Researcher: The target is the DUF2922 domain-containing protein from Negativicutes: MAKTLEMVFRNTSGKEVTLNVADPKENLTLAEVKVIMQDIVAKNIFTSKTGDFAQVVEARMTSKDTAVLA

The starting minibinder is: SNDGNATNADIARFLRRFLRRLARRLRRLKLREGSRRARRAIRRTRFQVAVVRHFLDLLPVVKEDLAEELAEAEAQ

The two are predicted to dock like this:
Amino acid sequence: MAKTLEMVFRNTSGKEVTLNVADPKENLTLAEVKVIMQDIVAKNIFTSKTGDFAQVVEARMTSKDTAVLA
Amino acid sequence: SNDGNATNADIARFLRRFLRRLARRLRRLKLREGSRRARRAIRRTRFQVAVVRHFLDLLPVVKEDLAEELAEAEAQ
Repeated sequence: MAKTLEMVFRNTSGKEVTLNVADPKENLTLAEVKVIMQDIVAKNIFTSKTGDFAQVVEARMTSKDTAVLA
Repeated sequence: SNDGNATNADIARFLRRFLRRLARRLRRLKLREGSRRARRAIRRTRFQVAVVRHFLDLLPVVKEDLAEELAEAEAQ
């Protein structure tokens, strides 16, 4: 099962920008992720075409499963 | 619709450029480190390098790709 860590930020223009990390380290907790996301914003590590990352919105772990919809 | 999403390759490309920029900035600032303003900027910039390392610890594959750039920035 492939896992993707999705880190959603809002930039200074109000647009959401997502970092999709494939195959993150094992046993990663949401709390650990949110701490680093706060640091990314506070230290201006990433920027986008429409502005610097300004706000942490959410983090989630996404797994690829195929489900048959009834 | 909102496909401004970055993948591992995009993240690596961005951080390679960023780490190189941070290393260059540190080399430039160290030429003026007698200045209190420059010393504050050095501390801030080194903290940015530490945050990048902390982020890359979450991404072993990307960290390996950027090992040289990270080491160079940390050496400054």

Modeller: All structures and binding effects here are computed predictions, not measurements.

Researcher: What do the binder substitutions p.Leu15Phe and p.Leu58Glu do? Leu15 touches target Phe46; Leu58 touches target Leu28 and Ile36 and shares a backbone hydrogen bond with Lys25.

Modeller: They bring a large predicted loss, with no reliable binding pose. Charge probably suits that nonpolar patch poorly, though either substitution could be responsible.

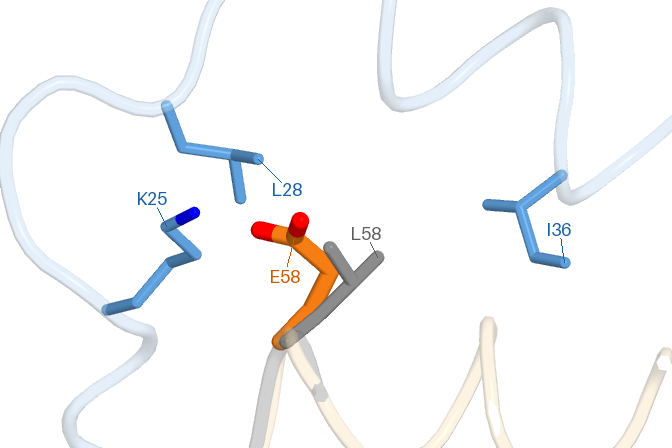
p.Leu58Glu on the earlier pose, with the old side chain gray, the new orange, and target Lys25, Leu28 and Ile36 blue. Here and below, any dashes link polar atoms that lie close in one sampled model; the text goes by what most predictions agree on, which may be fewer bonds.

Researcher: And p.Leu15Lys with p.Leu59Tyr? These leucines meet target Phe46 and Val21, respectively.

Modeller: The pair is expected to hurt badly, and no clear complex emerges. Lysine may bury a charge, and tyrosine may be too bulky.

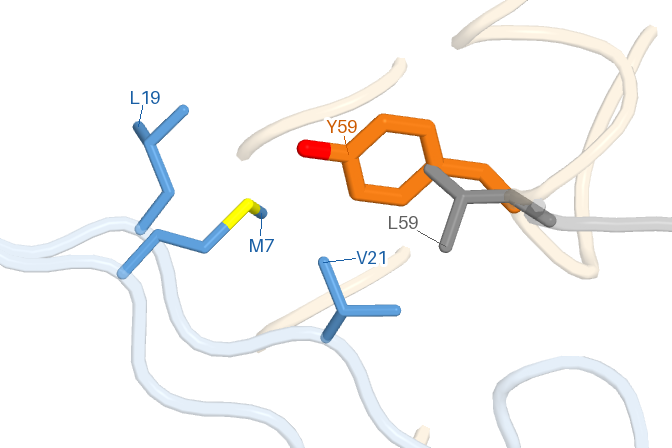
p.Leu59Tyr on the earlier pose, beside target Met7, Leu19 and Val21.

Researcher: What about p.Val51Leu and p.Leu59Phe? Val51, in helix 2, lies against target Asp39, Lys43 and Ile45, and Leu59 against Val21.

Modeller: That is a predicted loss. Both keep their partners, and Phe59 adds target Leu5 and Pro24, but binder Gln48 and Val52 lose target Ile45. Extra bulk may lift the helix.

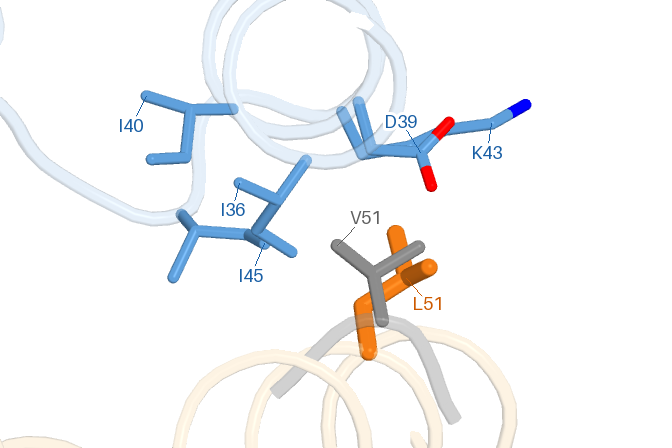
p.Val51Leu among target Ile36, Asp39, Ile40, Lys43 and Ile45.

Researcher: Suppose that valine changes through p.Val51Asn, alongside p.His54Met, where histidine touches target Ile36?

Modeller: A large loss is predicted, with the binder's placement uncertain. Polar asparagine is probably a poor neighbour for target Ile45.

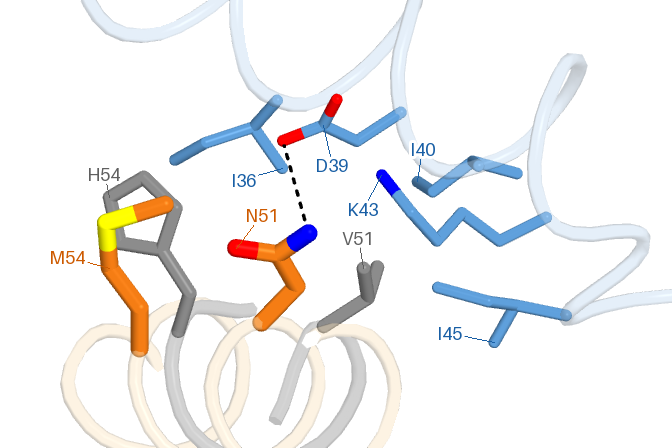
p.Val51Asn and p.His54Met near target Ile36, Asp39, Ile40, Lys43 and Ile45.

Researcher: How about p.Gln48Ile and p.Phe55Trp? Gln48 hydrogen-bonds to target Lys43's backbone and touches Ile45; Phe55 nestles among target Met7, Ile36, Ile40 and Phe46.

Modeller: They are expected to hurt greatly, leaving no dependable pose. Isoleucine's side chain cannot make that bond, and tryptophan may overfill the pocket.

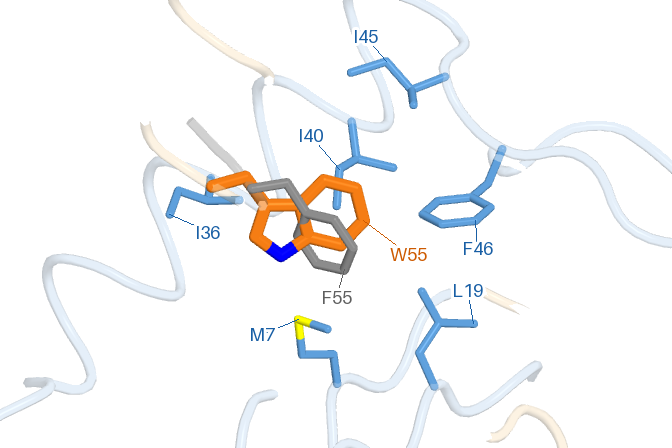
p.Phe55Trp among target Met7, Leu19, Ile36, Ile40, Ile45 and Phe46.

Researcher: And p.Phe14Tyr with p.His54Ala? Phe14, in helix 1, rests on target Ile45, Phe46 and Thr47, and His54 on Ile36.

Modeller: This variant is expected to help and becomes the current lead. Tyr14 keeps target Phe46 and hydrogen-bonds to the backbones of Ile45 and Thr47, while Ala54 still reaches Ile36. The hydroxyl plausibly anchors the target loop, though alanine may contribute too.

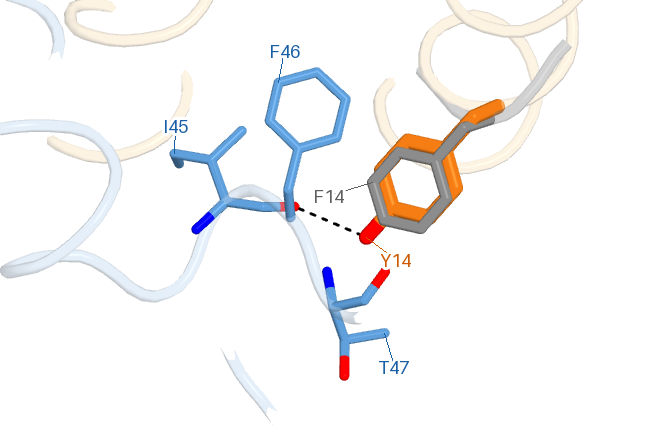
p.Phe14Tyr beside target Ile45, Phe46 and Thr47.

Researcher: What follows from p.Asn8Phe and p.Pro60Asp? Asn8 touches target Ala22 and hydrogen-bonds to its backbone; Pro60 meets target Lys25.

Modeller: A large predicted loss, without a trustworthy pose. Losing asparagine's bond and proline's rigidity together may be the cause.

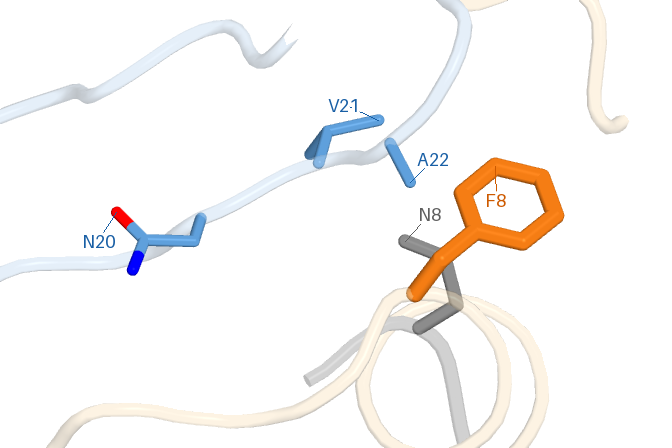
p.Asn8Phe near target Asn20, Val21 and Ala22.

Researcher: What of p.Asn8Tyr at that Ala22 contact, plus p.Phe47Tyr, where phenylalanine leans on target Lys43?

Modeller: Predicted binding is essentially unchanged, so the current lead stays. Tyr8 only grazes target Asn20, Tyr47 keeps Lys43, and binder Pro60 gains target Pro24. Asparagine's bond appears dispensable here.

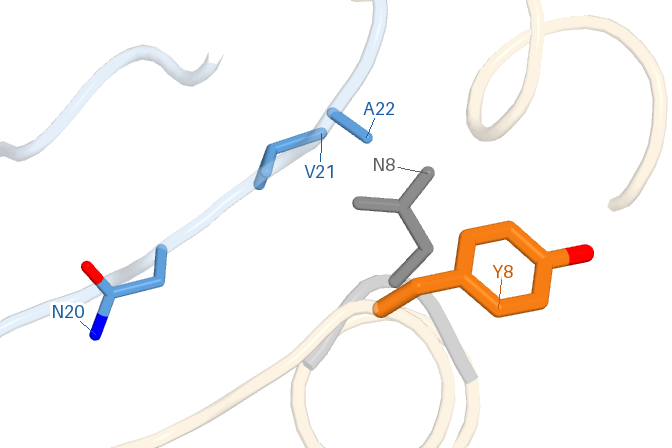
p.Asn8Tyr near target Asn20, Val21 and Ala22.

Researcher: And p.Asn8Val there, with p.Phe55Met? In the current lead, Phe55's pocket also includes target Leu19.

Modeller: These are expected to hurt severely, and the docking is unresolved. Flexible methionine may fill the pocket less well than a flat ring.

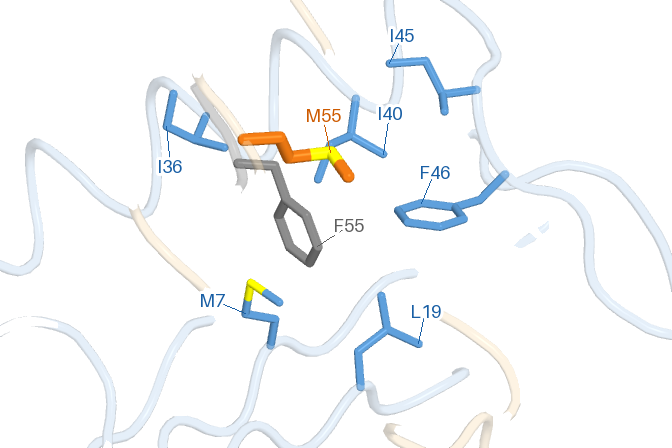
p.Phe55Met among target Met7, Leu19, Ile36, Ile40, Ile45 and Phe46.

Researcher: How do p.Phe18Lys and p.Leu58Pro fare? Phe18 covers target Ile45; Leu58 touches target Ile36 and bonds to Lys25's backbone.

Modeller: The predicted loss is large, with no convincing pose. Proline may distort helix 2, while lysine puts charge beside a hydrophobic residue.

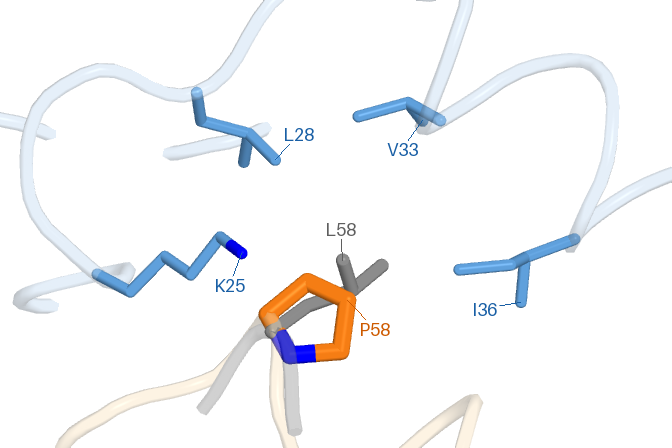
p.Leu58Pro on the earlier pose, beside target Lys25, Leu28, Val33 and Ile36.

Researcher: What about p.Gly4Ala, p.Leu15Glu and p.Phe55Tyr? Gly4 has no steady partner, Leu15 touches target Phe46, and Phe55 fills its hydrophobic pocket.

Modeller: They are expected to hurt. The binder shifts: Ala4 meets target Asn20, Val21 and Ala22; Glu15 pairs with target Lys43 but approaches negatively charged Asp39; Tyr55 touches only target Ile36 and Asp39. Binder Tyr14 loses both hydrogen bonds. Added polarity probably disfavors the original seating.

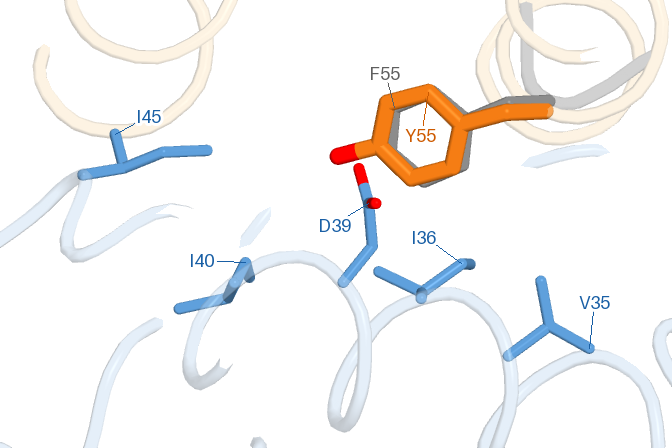
p.Phe55Tyr, with the old binder on the new pose, near target Val35, Ile36, Asp39, Ile40 and Ile45.

Researcher: And p.Gly4Ser, p.Leu15Met and p.Val51Glu? Gly4 is free, Leu15 meets target Phe46, and Val51 meets target Asp39, Ile40, Lys43 and Ile45.

Modeller: A heavy loss is predicted, and no pose is credible. Glutamate may be partly buried and repelled by target Asp39.

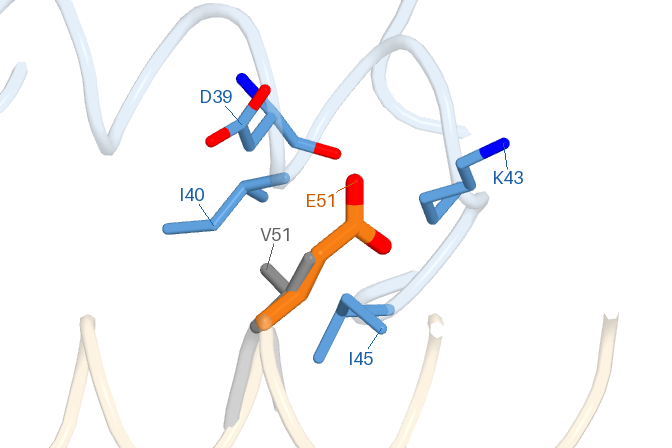
p.Val51Glu on the earlier pose, beside target Asp39, Ile40, Lys43 and Ile45.

Researcher: Consider p.Ile11Tyr, p.Val52Met and p.Asp57Glu. Ile11 brushes target Leu19, Asn20, Val21 and Phe46; Val52 rests on target Ile45; Asp57 grazes target Lys25.

Modeller: Together they are expected to hurt badly, leaving the placement unclear. All three are larger, so crowding is possible, but the contacts single out none.

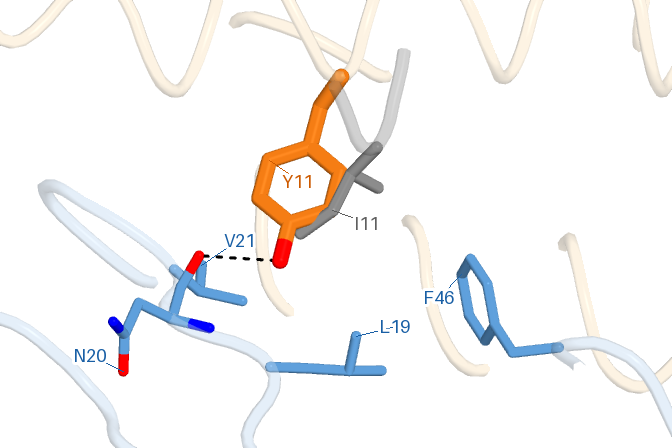
p.Ile11Tyr near target Leu19, Asn20, Val21 and Phe46.

Researcher: What of p.Ser1Gln, p.Gln48Val and p.Leu58Ser? Ser1 has no steady contact, Gln48 engages target Lys43 and Ile45, and Leu58 target Lys25 and Ile36.

Modeller: They give a large predicted loss and no settled pose. Removing glutamine's hydrogen bond and leucine's nonpolar bulk could loosen helix 2's hold.

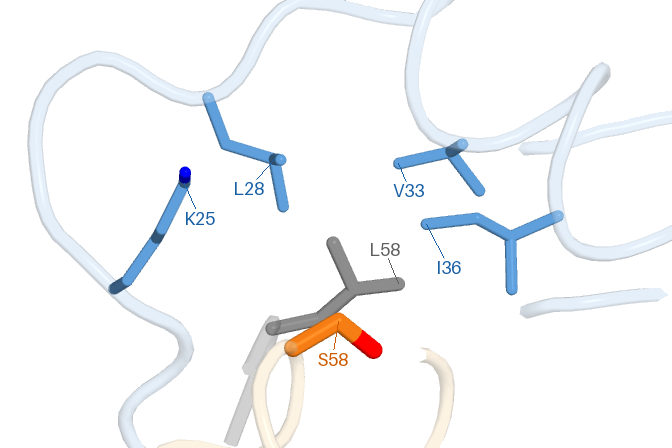
p.Leu58Ser on the earlier pose, beside target Lys25, Leu28, Val33 and Ile36.

Researcher: And p.Asn8Phe with p.Val51Phe? Asn8 bonds to target Ala22, and Val51 sits among target Asp39, Ile40, Lys43 and Ile45.

Modeller: This variant is expected to hurt greatly. The binder moves, bringing Phe8 onto target Thr18 and forming backbone bonds with Glu16 and Thr18. Phe51 loses target Lys43, binder Gln48 loses both partners, and Tyr14 loses its bond to target Ile45. Position 51 seems too cramped for a ring.

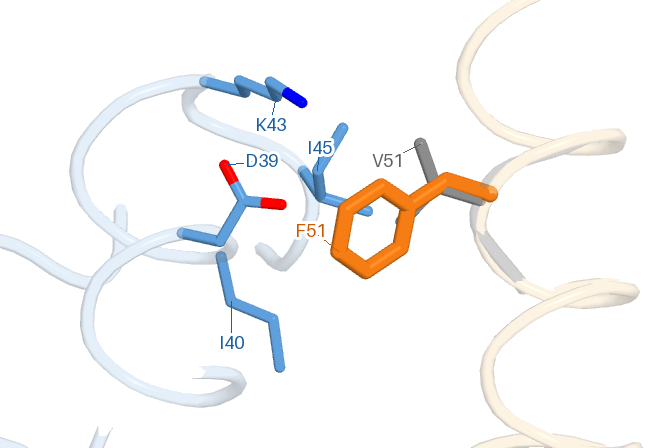
p.Val51Phe, with the old binder on the new pose, near target Asp39, Ile40, Lys43 and Ile45.

Researcher: How about p.Asn8Asp and p.Phe47Glu, replacing the residues against target Ala22 and Lys43?

Modeller: A large predicted gain makes this the current lead. Glu47 forms a salt bridge with target Lys43. Asp8 bonds to target Ala22's backbone, touches Val21 and adds a backbone bond with Asn20. Charge pairing is a likely contributor, though neither substitution is isolated.

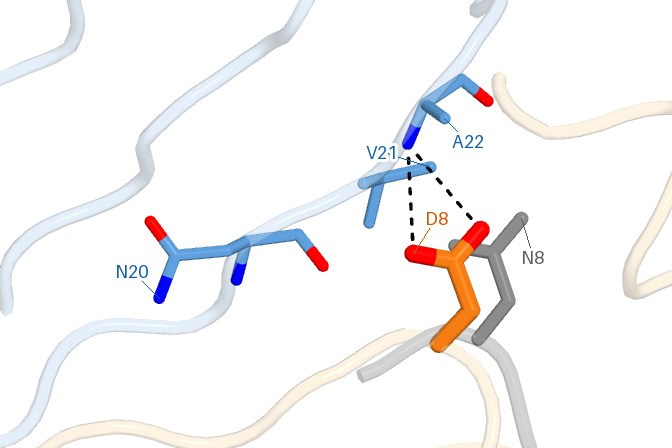
p.Asn8Asp near target Asn20, Val21 and Ala22.

Researcher: What do p.Ala6Trp, p.Asp8Asn and p.Leu59Ala do? Ala6, in a loop, touches target Leu19 and pairs backbones with Thr18 and Asn20. Asp8 spans target Asn20 to Ala22, and Leu59 touches Val21.

Modeller: They are expected to help, and all three enter the current lead. Trp6 keeps the backbone bonds and covers target Val17, Leu19 and Phe46. Asn8 holds target Ala22, Ala59 just skims Val21, and binder Phe55 trades target Ile36 for Val21. Tryptophan plausibly buries more nonpolar surface, though its share is uncertain.

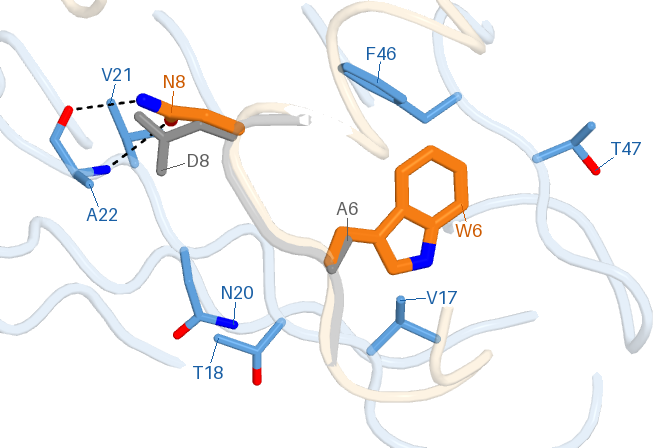
p.Ala6Trp and p.Asp8Asn near target Val17, Thr18, Asn20, Val21, Ala22, Phe46 and Thr47.

Researcher: And p.Tyr14Phe with p.Ala59Arg? Tyr14 lies along target Ile45 to Thr47 with two hydrogen bonds; Ala59 skims target Val21.

Modeller: The result is a predicted loss. Arg59 touches target Val21, bonds to Ala22's backbone and forms a salt bridge with Asp23, but binder Ala54 and Pro60 lose their contacts. Phe14 keeps target Ile45 and Phe46 without either hydrogen bond, again suggesting the hydroxyl matters.

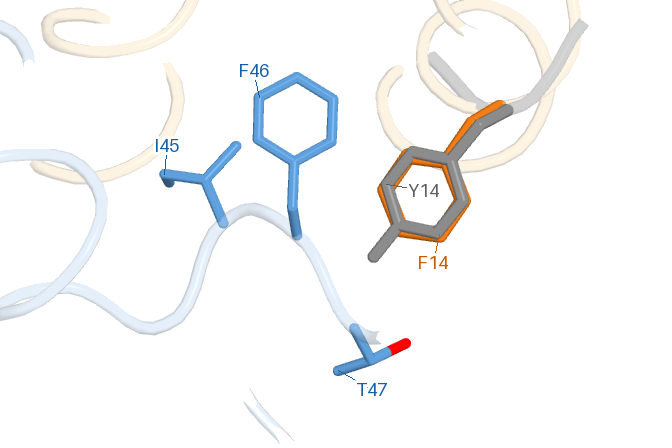
p.Tyr14Phe beside target Ile45, Phe46 and Thr47.

Researcher: What about p.Leu58Trp and p.Pro60Glu? Leu58 touches target Leu28 and Ile36 and bonds to Lys25's backbone; Pro60 rests on target Pro24 and Lys25.

Modeller: They are expected to hurt. Trp58 adds target Glu32 and Val33, but Glu60 finds no steady partner. Binder Ala54 loses target Ile36, and Phe55 loses target Leu19 and Ile40, so tryptophan may prop its neighbours away.

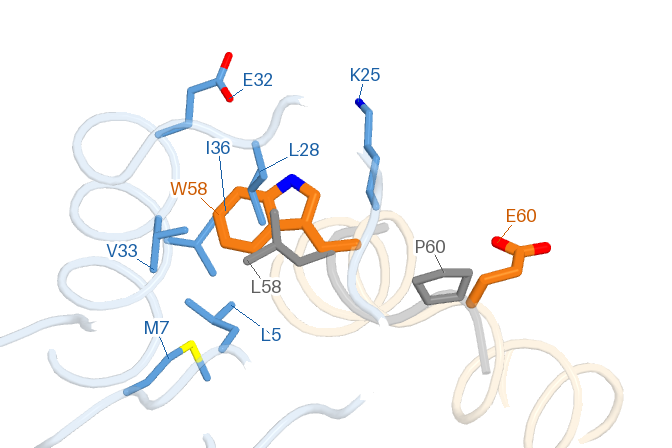
p.Leu58Trp and p.Pro60Glu near target Leu5, Met7, Lys25, Leu28, Glu32, Val33 and Ile36.

Researcher: Which design is best overall?

Modeller: The one carrying p.Ala6Trp, p.Phe14Tyr, p.Phe47Glu, p.His54Ala and p.Leu59Ala, a large predicted gain over the start with a confidently modelled interface: SNDGNWTNADIARYLRRFLRRLARRLRRLKLREGSRRARRAIRRTREQVAVVRAFLDLAPVVKEDLAEELAEAEAQ

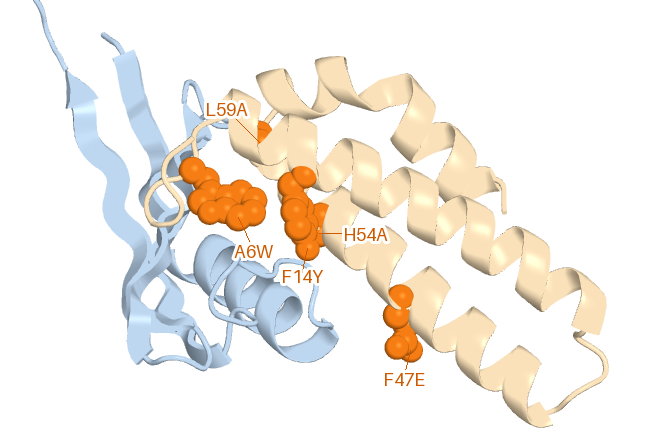
The final complex, target pale blue and binder pale orange, with side chains that differ from the start as orange spheres.

Researcher: What does this target want from a binder?

Modeller: The predictions favor a hydrophobic core around target Ile45 and Phe46, supplied by binder Ile11, Leu15, Phe18, Val51, Val52 and Phe55, with Leu58 against target Leu28 and Ile36 and Pro60 against Pro24 and Lys25. They also favor backbone pairing with the target strand at Thr18 and Asn20, covered by a large aromatic at binder position 6.

Around that core, they favor polar groups with specific partners: binder Tyr14, Gln48 and asparagine or aspartate at 8 bonding to target backbone, and Glu47 facing target Lys43. Alanine suffices at binder positions 54 and 59.

They disfavor charge at binder position 15, extra bulk or polarity at 51, and the replacements tried for Phe55 and Leu58. Since substitutions come in groups, each single-position preference remains an inference.